Tuning a nanobody against a Burkholderiaceae glutaredoxin

The starting design is a 114-residue nanobody that rests its CDR2, CDR3 and nearby framework against a helix and a strand of a glutaredoxin from Burkholderiaceae. All structures and binding effects described here are computed predictions, not laboratory measurements.

Target sequence: MFTLYGRGWCHLCDDMRDALAPVAAEFGVAVDYIDIDTDAALVARYDEDVPVLLLDGAEVCRHRFDDARVRDALAARR

Starting nanobody: QVQLVESGGGLVQVGGSLRLSCVVSGSISSGYAIGWYRQAPGKRREMVADIYSGGATMYAGSVKGRFTISRDNAKKTSYLQMNNVKPEDTGVYYCRLRSRGSYWGQGTQVTVSS

This is the structural model for those sequences.
Amino acid sequence: MFTLYGRGWCHLCDDMRDALAPVAAEFGVAVDYIDIDTDAALVARYDEDVPVLLLDGAEVCRHRFDDARVRDALAARR
Amino acid sequence: QVQLVESGGGLVQVGGSLRLSCVVSGSISSGYAIGWYRQAPGKRREMVADIYSGGATMYAGSVKGRFTISRDNAKKTSYLQMNNVKPEDTGVYYCRLRSRGSYWGQGTQVTVSS
């Protein structure tokens, strides 16, 4: 499962969602999008770092979608 | 030139269901995302769901399993099916189109009452 930490008013977060969605659908992997502003602990951890993309709890990339790293991580799951 | 009009908002009981509609008028490029966002009083506007022109969908964790986004391309309409609603789902729901630009509807109020 992907976890994507983001927030509103965040162009890079929009870009990450837009890039991830077709890849996640291609591999049949669910995405949990979490707005960090809903949780003070998440703000404390990720405030200046969003978007942050995890696969099965392990960070794959942040700030900008890295197609090669994402696809490598998906391949390693098998 | 692109306009979005939301409808379907209103009062709904906790645990109930409501369906929102977003009608898009004007010309849309081939690559796009239609999303639903919501804003409760005193809070920032947050993403709820996206549907992409290729059919992919994405949901906020707080609504996953309860809400479903869909699209009828013939009617140029996106739907947000809200099931098992909770008090925290109360807010103004906005439709947003991301294409060459970003366009917003005027919003429709959803109020969840016990």
């Amino acid at each position: 499962m992907f976890t994507l930490y983001g927030r509103g008013w965040c162009h890079l977060c929009d870009d990450m969602r837009d890039a991830l969605a077709p890849v996640a659908a291609e591999f049949g992997v669910a995405v949990d999008y979490i707005d960090i502003d809903t949780d003070a602990a998440l703000v404390a951890r990720y405030d200046e770092d969003v978007p942050v993309l995890l696969l099965d709890g392990a960070e794959v990339c942040r700030h900008r979608f890295d197609d090669a790293r994402v696809r490598d991580a998906l391949a390693a799951r098998r | 030139q692109v306009q979005l009009v939301e409808s379907g908002g209103g009062l709904v009981q906790v645990g109930g269901s409501l369906r929102l509609s977003c009608v898009v008028s004007g010309s849309i490029s081939s690559g796009y995302a239609i999303g639903w966002y919501r804003q409760a009083p005193g809070k920032r506007r947050e993403m709820v769901a996206d549907i992409y022109s290729g059919g992919a969908t994405m949901y906020a964790g707080s609504v996953k399993g309860r809400f479903t986004i869909s699209r009828d391309n013939a009617k140029k309409t996106s739907y947000l099916q809200m099931n098992n609603v909770k008090p925290e789902d109360t807010g103004v729901y906005y439709c947003r189109l991301r294409s060459r630009g970003s366009y917003w509807g005027q919003g429709t109020q959803v109020t969840v009452s016990s």

Residues are numbered sequentially along each chain, not by an antibody scheme. The target helix presents a charged cluster, Asp14, Arg17 and Asp18, which forms salt bridges with binder Arg96, Asp50 and Arg98, respectively. Further along, binder Tyr52, Ala56 and Met58 gather around target Ala21. On the strand, target Tyr33 lies against binder Met47 and shares a backbone hydrogen bond with binder Gly61.

1. Is any binding penalty predicted from Tyr32→Phe/Ala56→Tyr? None; the prediction is a large bonus. Where Ala56 reached only target Ala21, Tyr56 also covers Ala24, Ala25 and Val31 and hydrogen-bonds to the target backbone at Val29 and Val31. Tyrosine plausibly suits this spot because its ring can lie over small nonpolar side chains while its hydroxyl finds exposed backbone. Phe32 settles against target Asp18, whereas Tyr32 had no steady contact, and binder Tyr59 gains a backbone hydrogen bond to target Tyr33. The two mutations share the credit, and this variant becomes the working design.

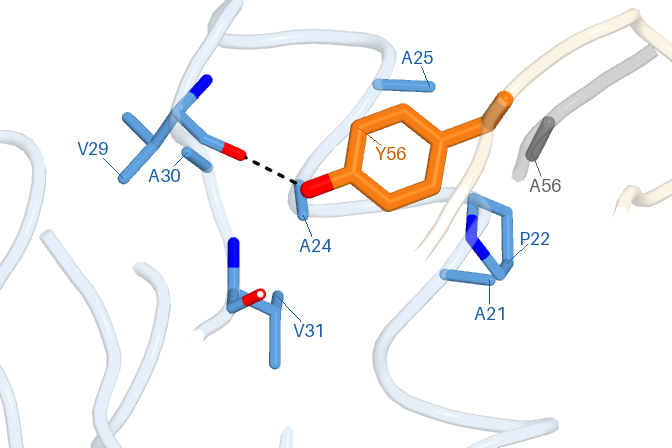
Ala56→Tyr, with the old side chain in gray, the new one in orange, and target residues including Ala21, Ala24, Ala25 and Val31 in blue. Dashes in these pictures mark polar contacts in a single prediction; the description keeps to bonds found in a majority of the models.

2. Relative to the working design, would Asp50→Glu/Tyr52→Phe be expected to raise or lower binding? Neither; it would likely stay about the same. Glu50 keeps the salt bridge to target Arg17. Phe52 gives up the tyrosine's hydrogen bonds to target Asp18 and the Arg17 backbone but lies against Arg17 and Ala21, suggesting that the ring matters more than its hydroxyl. Neither mutation is kept.

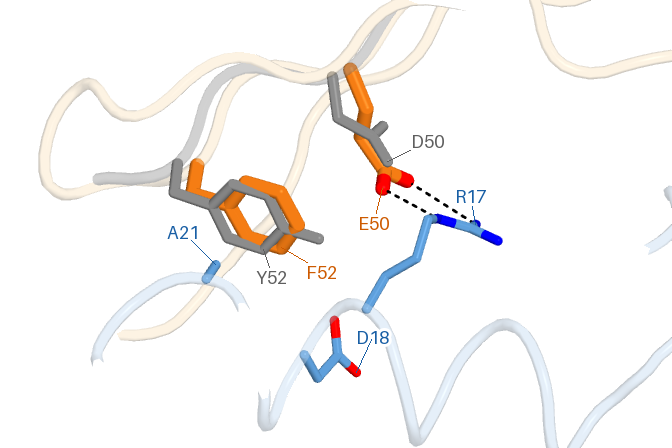
Asp50→Glu/Tyr52→Phe beside target Arg17, Asp18 and Ala21.

3. Is the Tyr52→Asp/Arg98→Ser variant predicted to bind more strongly? No, it appears to bind far more weakly, with no reliable placement on the target. Both original residues engaged target Asp18, Tyr52 by hydrogen bonding and packing, Arg98 by a salt bridge. Removing the positive partner while adding a carboxylate nearby could turn attraction into repulsion.

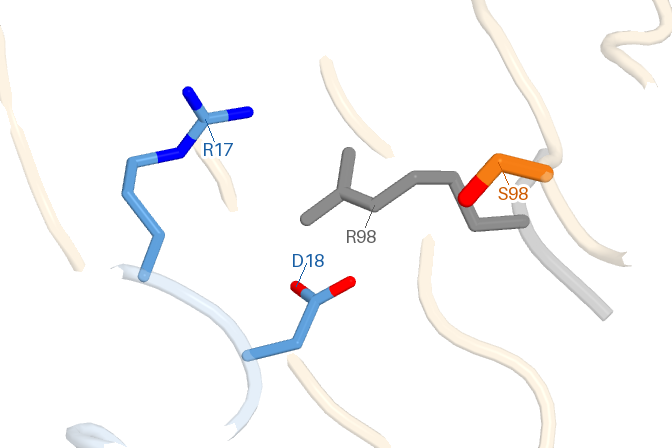
Arg98→Ser, laid onto the earlier design's pose, with target Arg17 and Asp18.

4. Does Tyr52→Glu/Tyr59→Gly sacrifice predicted binding strength? Yes, a great deal, and no dependable binding arrangement emerges. Glu52 would put a negative charge where a ring met target Asp18 and Ala21. Gly59 may loosen the backbone that bonded to target Tyr33. Either mutation could be responsible.

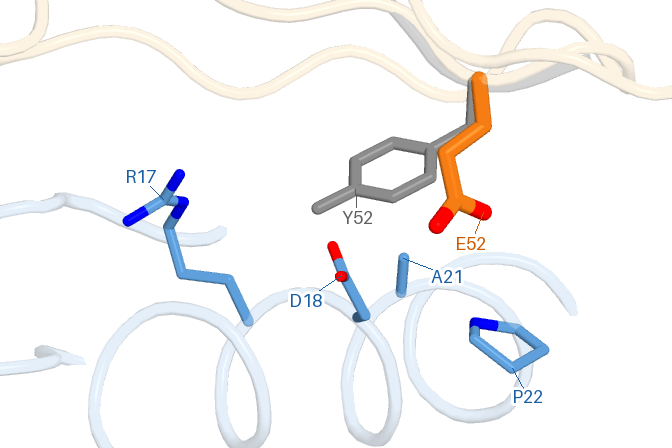
Tyr52→Glu, laid onto the earlier design's pose, near target Arg17, Asp18 and Ala21.

5. True or false: Phe32→Tyr/Arg98→Ser would outperform the working design. False; it is predicted to underperform by a wide margin. Ser98 offers target Asp18 a hydrogen bond in place of a salt bridge, Tyr32 makes no steady contact, and binder Tyr52 loses its hold on the same aspartate. The backbone bond from binder Tyr59 also goes. New contacts, including a salt bridge from binder Lys64 to target Asp32, apparently cannot compensate.

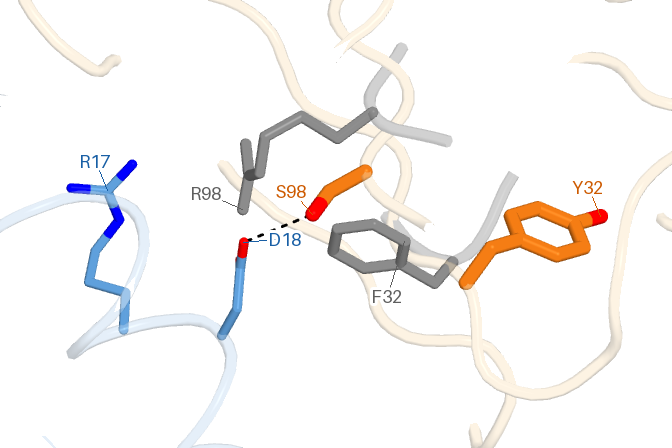
Phe32→Tyr/Arg98→Ser with target Arg17 and Asp18.

6. How does Phe32→Tyr/Arg96→Ser fare against the working design? About equally, by prediction. Position 32 again lets go of target Asp18, and Ser96 loses the salt bridge to target Asp14. Arg96 also sat near the like-charged target Arg17, so relief from repulsion may offset that loss. Although not adopted, this variant tolerates Tyr32, which points to Arg98→Ser as the likelier problem in variant 5.

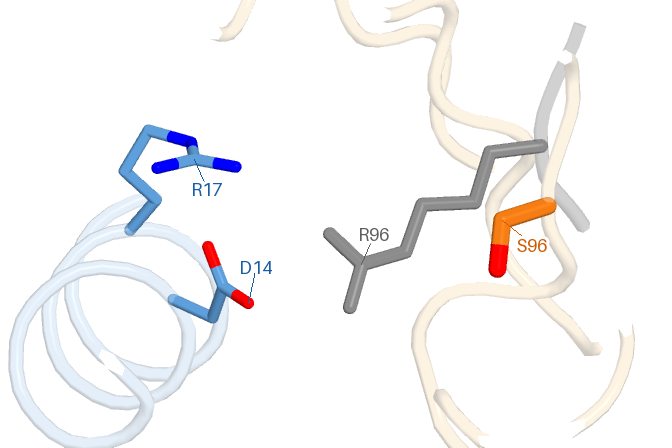
Arg96→Ser beside target Asp14 and Arg17.

7. Is any binding penalty expected from Tyr56→Gln/Tyr59→Phe? Yes, a large one. Gln56 still touches target Ala21 and Ala25, but loses Ala24, Val31 and the hydrogen bonds to the target backbone. Phe59 only grazes target Asp32 and Tyr33, without the former backbone bond. A flexible amide is probably a poor substitute for a broad ring on this nonpolar patch, though the two effects cannot be separated.

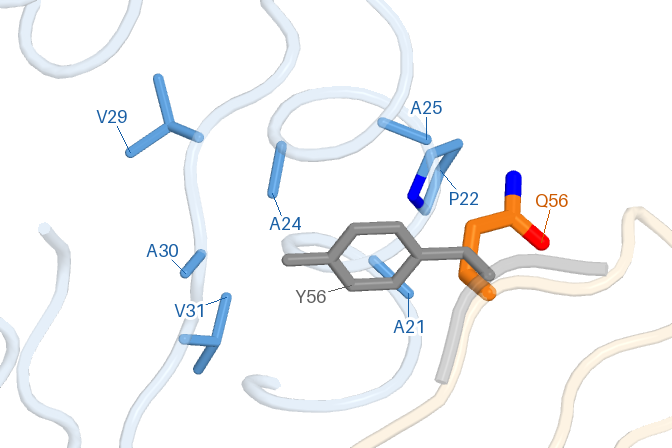
Tyr56→Gln among target Ala21, Ala24, Ala25, Val29 and Val31.

8. Would Phe32→Asn/Ile34→Val be expected to raise or lower binding? Neither; it would likely leave binding about unchanged. Asn32 drops the contact with target Asp18, and position 34 has no lasting target contact as either residue. Together with variant 6, this suggests that Phe32 contributes little and that Tyr56 supplied most of the gain in variant 1. The working design stays as it is.

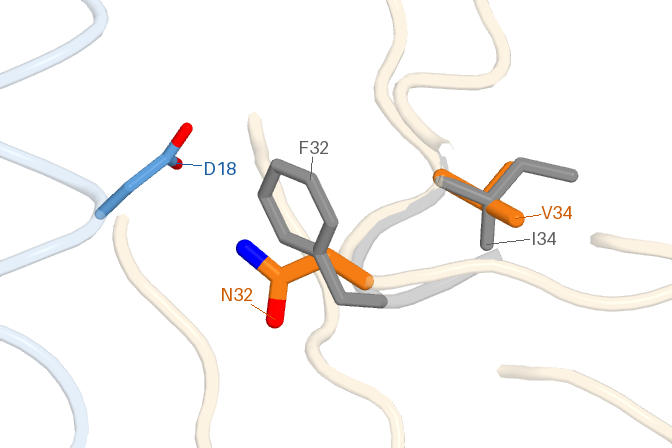
Phe32→Asn/Ile34→Val with target Asp18.

9. Is the Gly31→Ala/Arg98→Ile variant predicted to bind more strongly? No, it appears much weaker and cannot be placed with confidence. Binder Gly31 had no steady target contact, although alanine could alter the shape of its loop. The more direct explanation is that nonpolar Ile98 cannot replace the salt bridge to target Asp18.

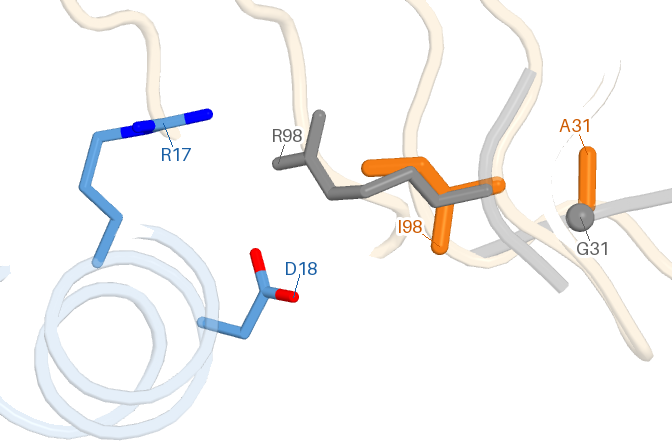
Gly31→Ala/Arg98→Ile, laid onto the earlier design's pose, with target Arg17 and Asp18.

10. Does Asp50→Glu/Arg98→Lys sacrifice binding strength? No, predicted strength improves. Both charges survive: Lys98 bridges to target Asp18 as arginine did, and Glu50 bridges to target Arg17. The longer glutamate also lies along Arg17, though it comes near the like-charged Asp18. The pair may fit the charged cluster better, but Glu50 brought no gain alongside Phe52 in variant 2, so it cannot be credited alone. Both mutations enter the working design.

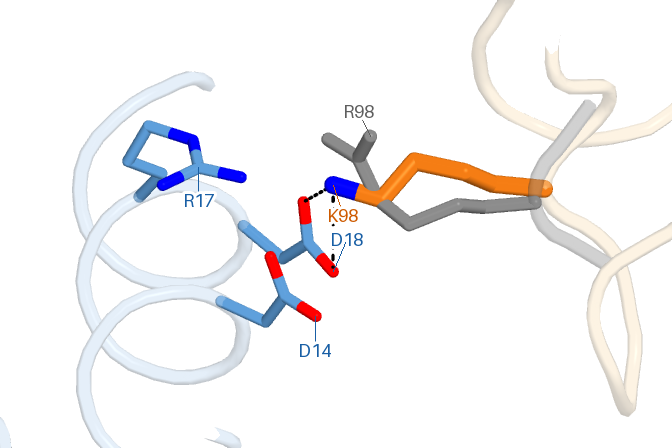
Arg98→Lys beside target Asp14, Arg17 and Asp18.

11. True or false: Tyr52→Gly/Lys98→Leu would outperform the working design. False; it is predicted to fall far short, with no trustworthy bound structure. Glycine removes the ring that covered target Asp18 and Ala21, and leucine removes the charge that paired with Asp18. That aspartate is probably left without its main partners.

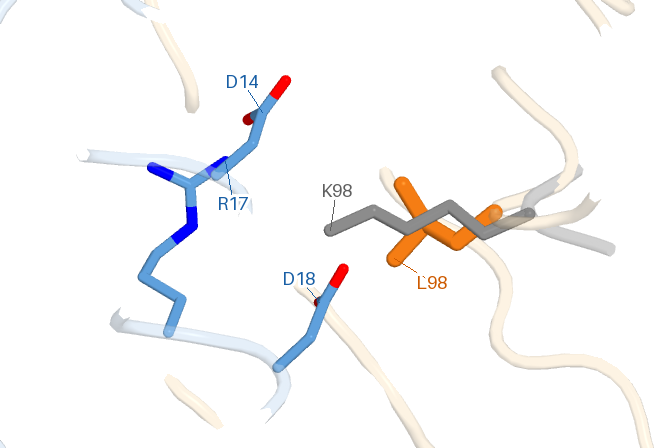
Lys98→Leu, laid onto the earlier design's pose, with target Asp14, Arg17 and Asp18.

12. Briefly, how does Glu50→Asp/Lys98→Ala fare compared with the working design? Much worse in predicted binding, and its position on the target is uncertain. Asp50 paired with target Arg17 in earlier working designs, so suspicion falls mainly on Ala98, which is too short to reach target Asp18 and has no charge to offer it.

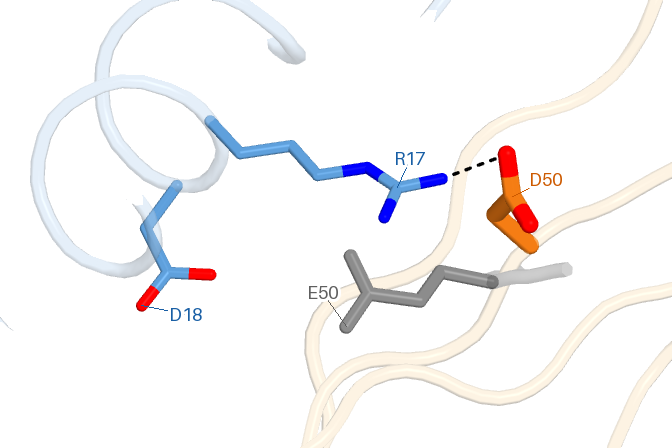
Glu50→Asp beside target Arg17 and Asp18.

13. Is there any binding penalty from Met58→Ile/Tyr59→Ala? None; it is a predicted bonus. Met58 touched target Arg17, Leu20, Ala21 and Val31, whereas the shorter, branched Ile58 keeps only Val31. Ala59 merely brushes target Val31 and Tyr33, losing the backbone bond, and binder Tyr37 loses its hydrogen bond to target Arg17. These thinner contacts do not explain the improvement. Both mutations join the working design.

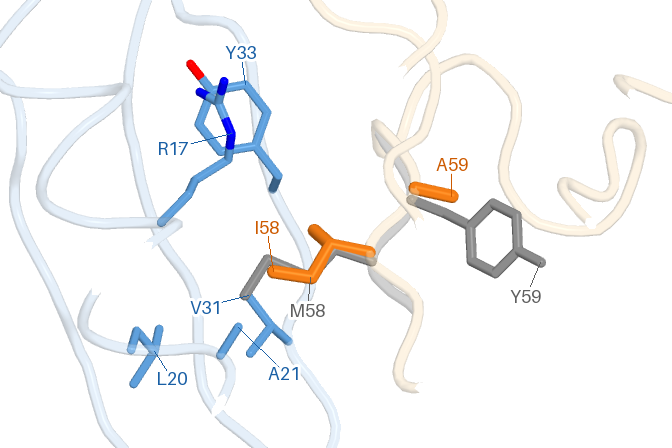
Met58→Ile/Tyr59→Ala with target Arg17, Leu20, Ala21, Val31 and Tyr33.

14. Relative to the working design, would Tyr52→Trp/Tyr56→Leu be expected to raise or lower binding? Lower it sharply, most likely, and no convincing complex forms in the prediction. Leu56 is nonpolar but has no hydroxyl for the target backbone at Val29 and Val31. Trp52 remains aromatic but may be too bulky for the space beside target Asp18 and Ala21.

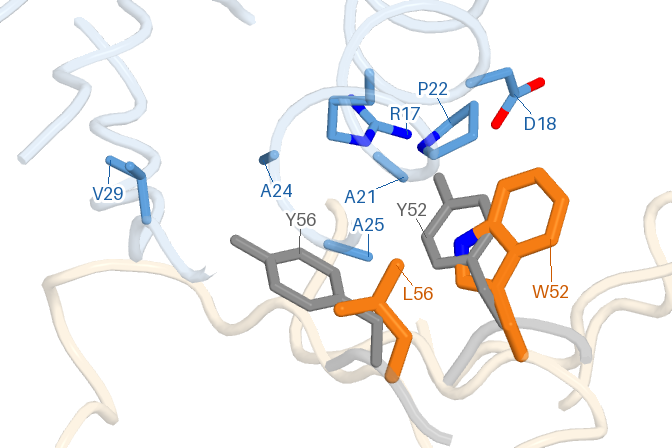
Tyr52→Trp/Tyr56→Leu, laid onto the earlier design's pose, near target Asp18, Ala21, Ala25 and Val29.

15. Is the Glu50→His/Tyr52→Arg variant predicted to bind more strongly? No, it appears to bind far more weakly, without a settled orientation. His50 lacks the negative charge that paired with target Arg17. Arg52 might seem a match for target Asp18, but it gives up the ring and could repel the neighbouring Arg17, now deprived of its partner.

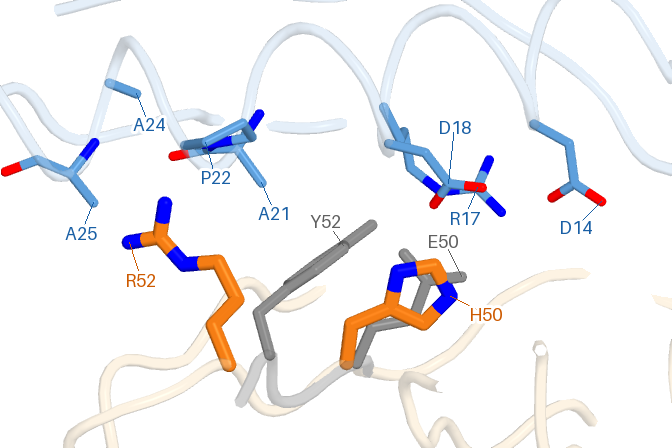
Glu50→His/Tyr52→Arg, laid onto the earlier design's pose, near target Asp14, Arg17, Asp18 and Ala21.

16. Does Tyr52→Asp/Tyr56→Val sacrifice predicted binding strength? Yes, heavily, and the variant has no reliable placement. Both rings that lay over target Ala21 are gone. Asp52 would likely repel target Asp18, while Val56 seems too small to span the alanine patch and has no side-chain group for hydrogen bonding.

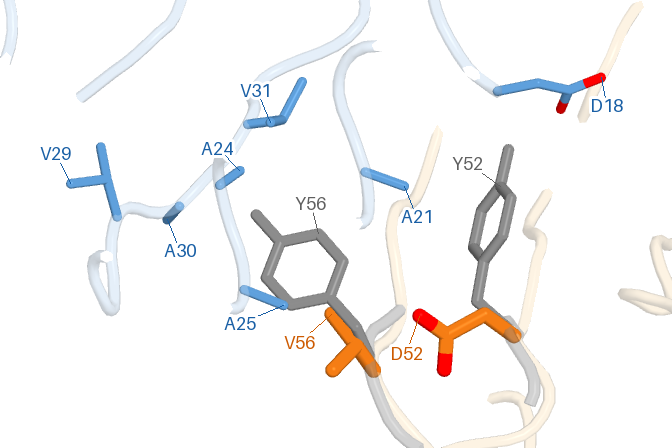
Tyr52→Asp/Tyr56→Val, laid onto the earlier design's pose, near target Asp18, Ala21, Ala24 and Val31.

17. True or false: Tyr56→Arg/Ile58→Leu would outperform the working design. False; it is expected to underperform badly, and how it would sit is unresolved. Arg56 would bring a charge onto the nonpolar target surface that tyrosine covered. Leu58, at the contact with target Val31, looks the milder change because methionine and isoleucine both serve there, but it may contribute.

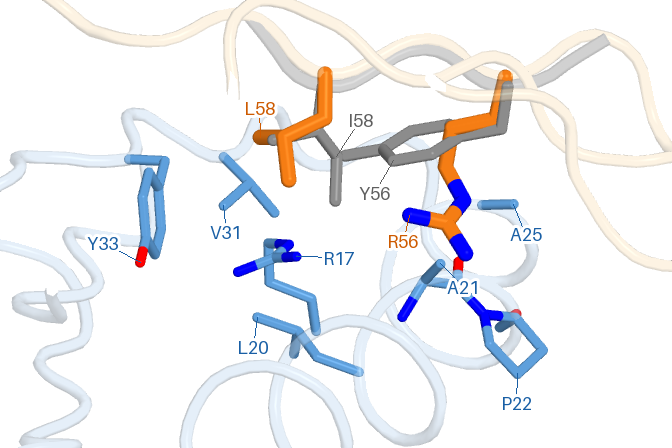
Tyr56→Arg/Ile58→Leu, laid onto the earlier design's pose, near target Leu20, Ala21, Ala25 and Val31.

The best design overall is variant 13, which carries Tyr32→Phe/Asp50→Glu/Ala56→Tyr/Met58→Ile/Tyr59→Ala/Arg98→Lys. It is predicted to bind far better than the starting design, with a confidently modelled interface.

Final nanobody: QVQLVESGGGLVQVGGSLRLSCVVSGSISSGFAIGWYRQAPGKRREMVAEIYSGGYTIAAGSVKGRFTISRDNAKKTSYLQMNNVKPEDTGVYYCRLKSRGSYWGQGTQVTVSS

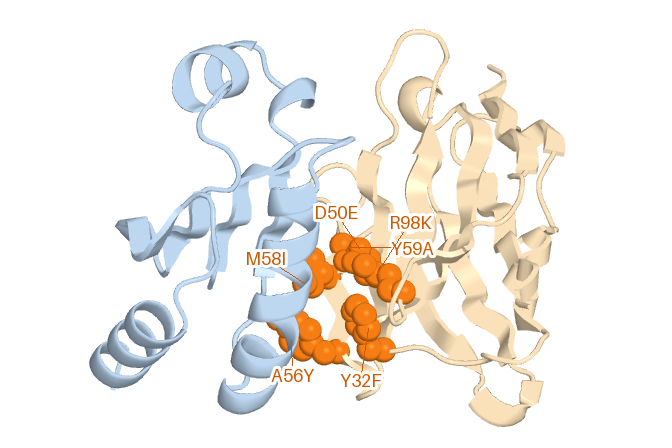
The whole final complex, with the target in pale blue, the binder in pale orange, and side chains that differ from the start as orange spheres.

The predictions favor a binder that covers the target helix's nonpolar patch and matches its charges, though every mutation comes paired, so single-position roles are inferred. They favor tyrosine at binder position 56, lying over target Ala21, Ala24, Ala25 and Val31 and bonding to the backbone, and a ring the size of tyrosine or phenylalanine at 52. They also favor an acid at 50 for target Arg17 and a positive charge at 98 for target Asp18, with glutamate and lysine the best pair tried. Binder Ile58 with Ala59 is preferred beside the strand, where binder Met47 and Gly61 still hold target Tyr33. Binder positions 32, 34 and 96 appear forgiving. The changes to avoid, by these predictions, are removing the charge at 98, replacing Tyr56, and putting a charged, tiny or oversized residue at 52.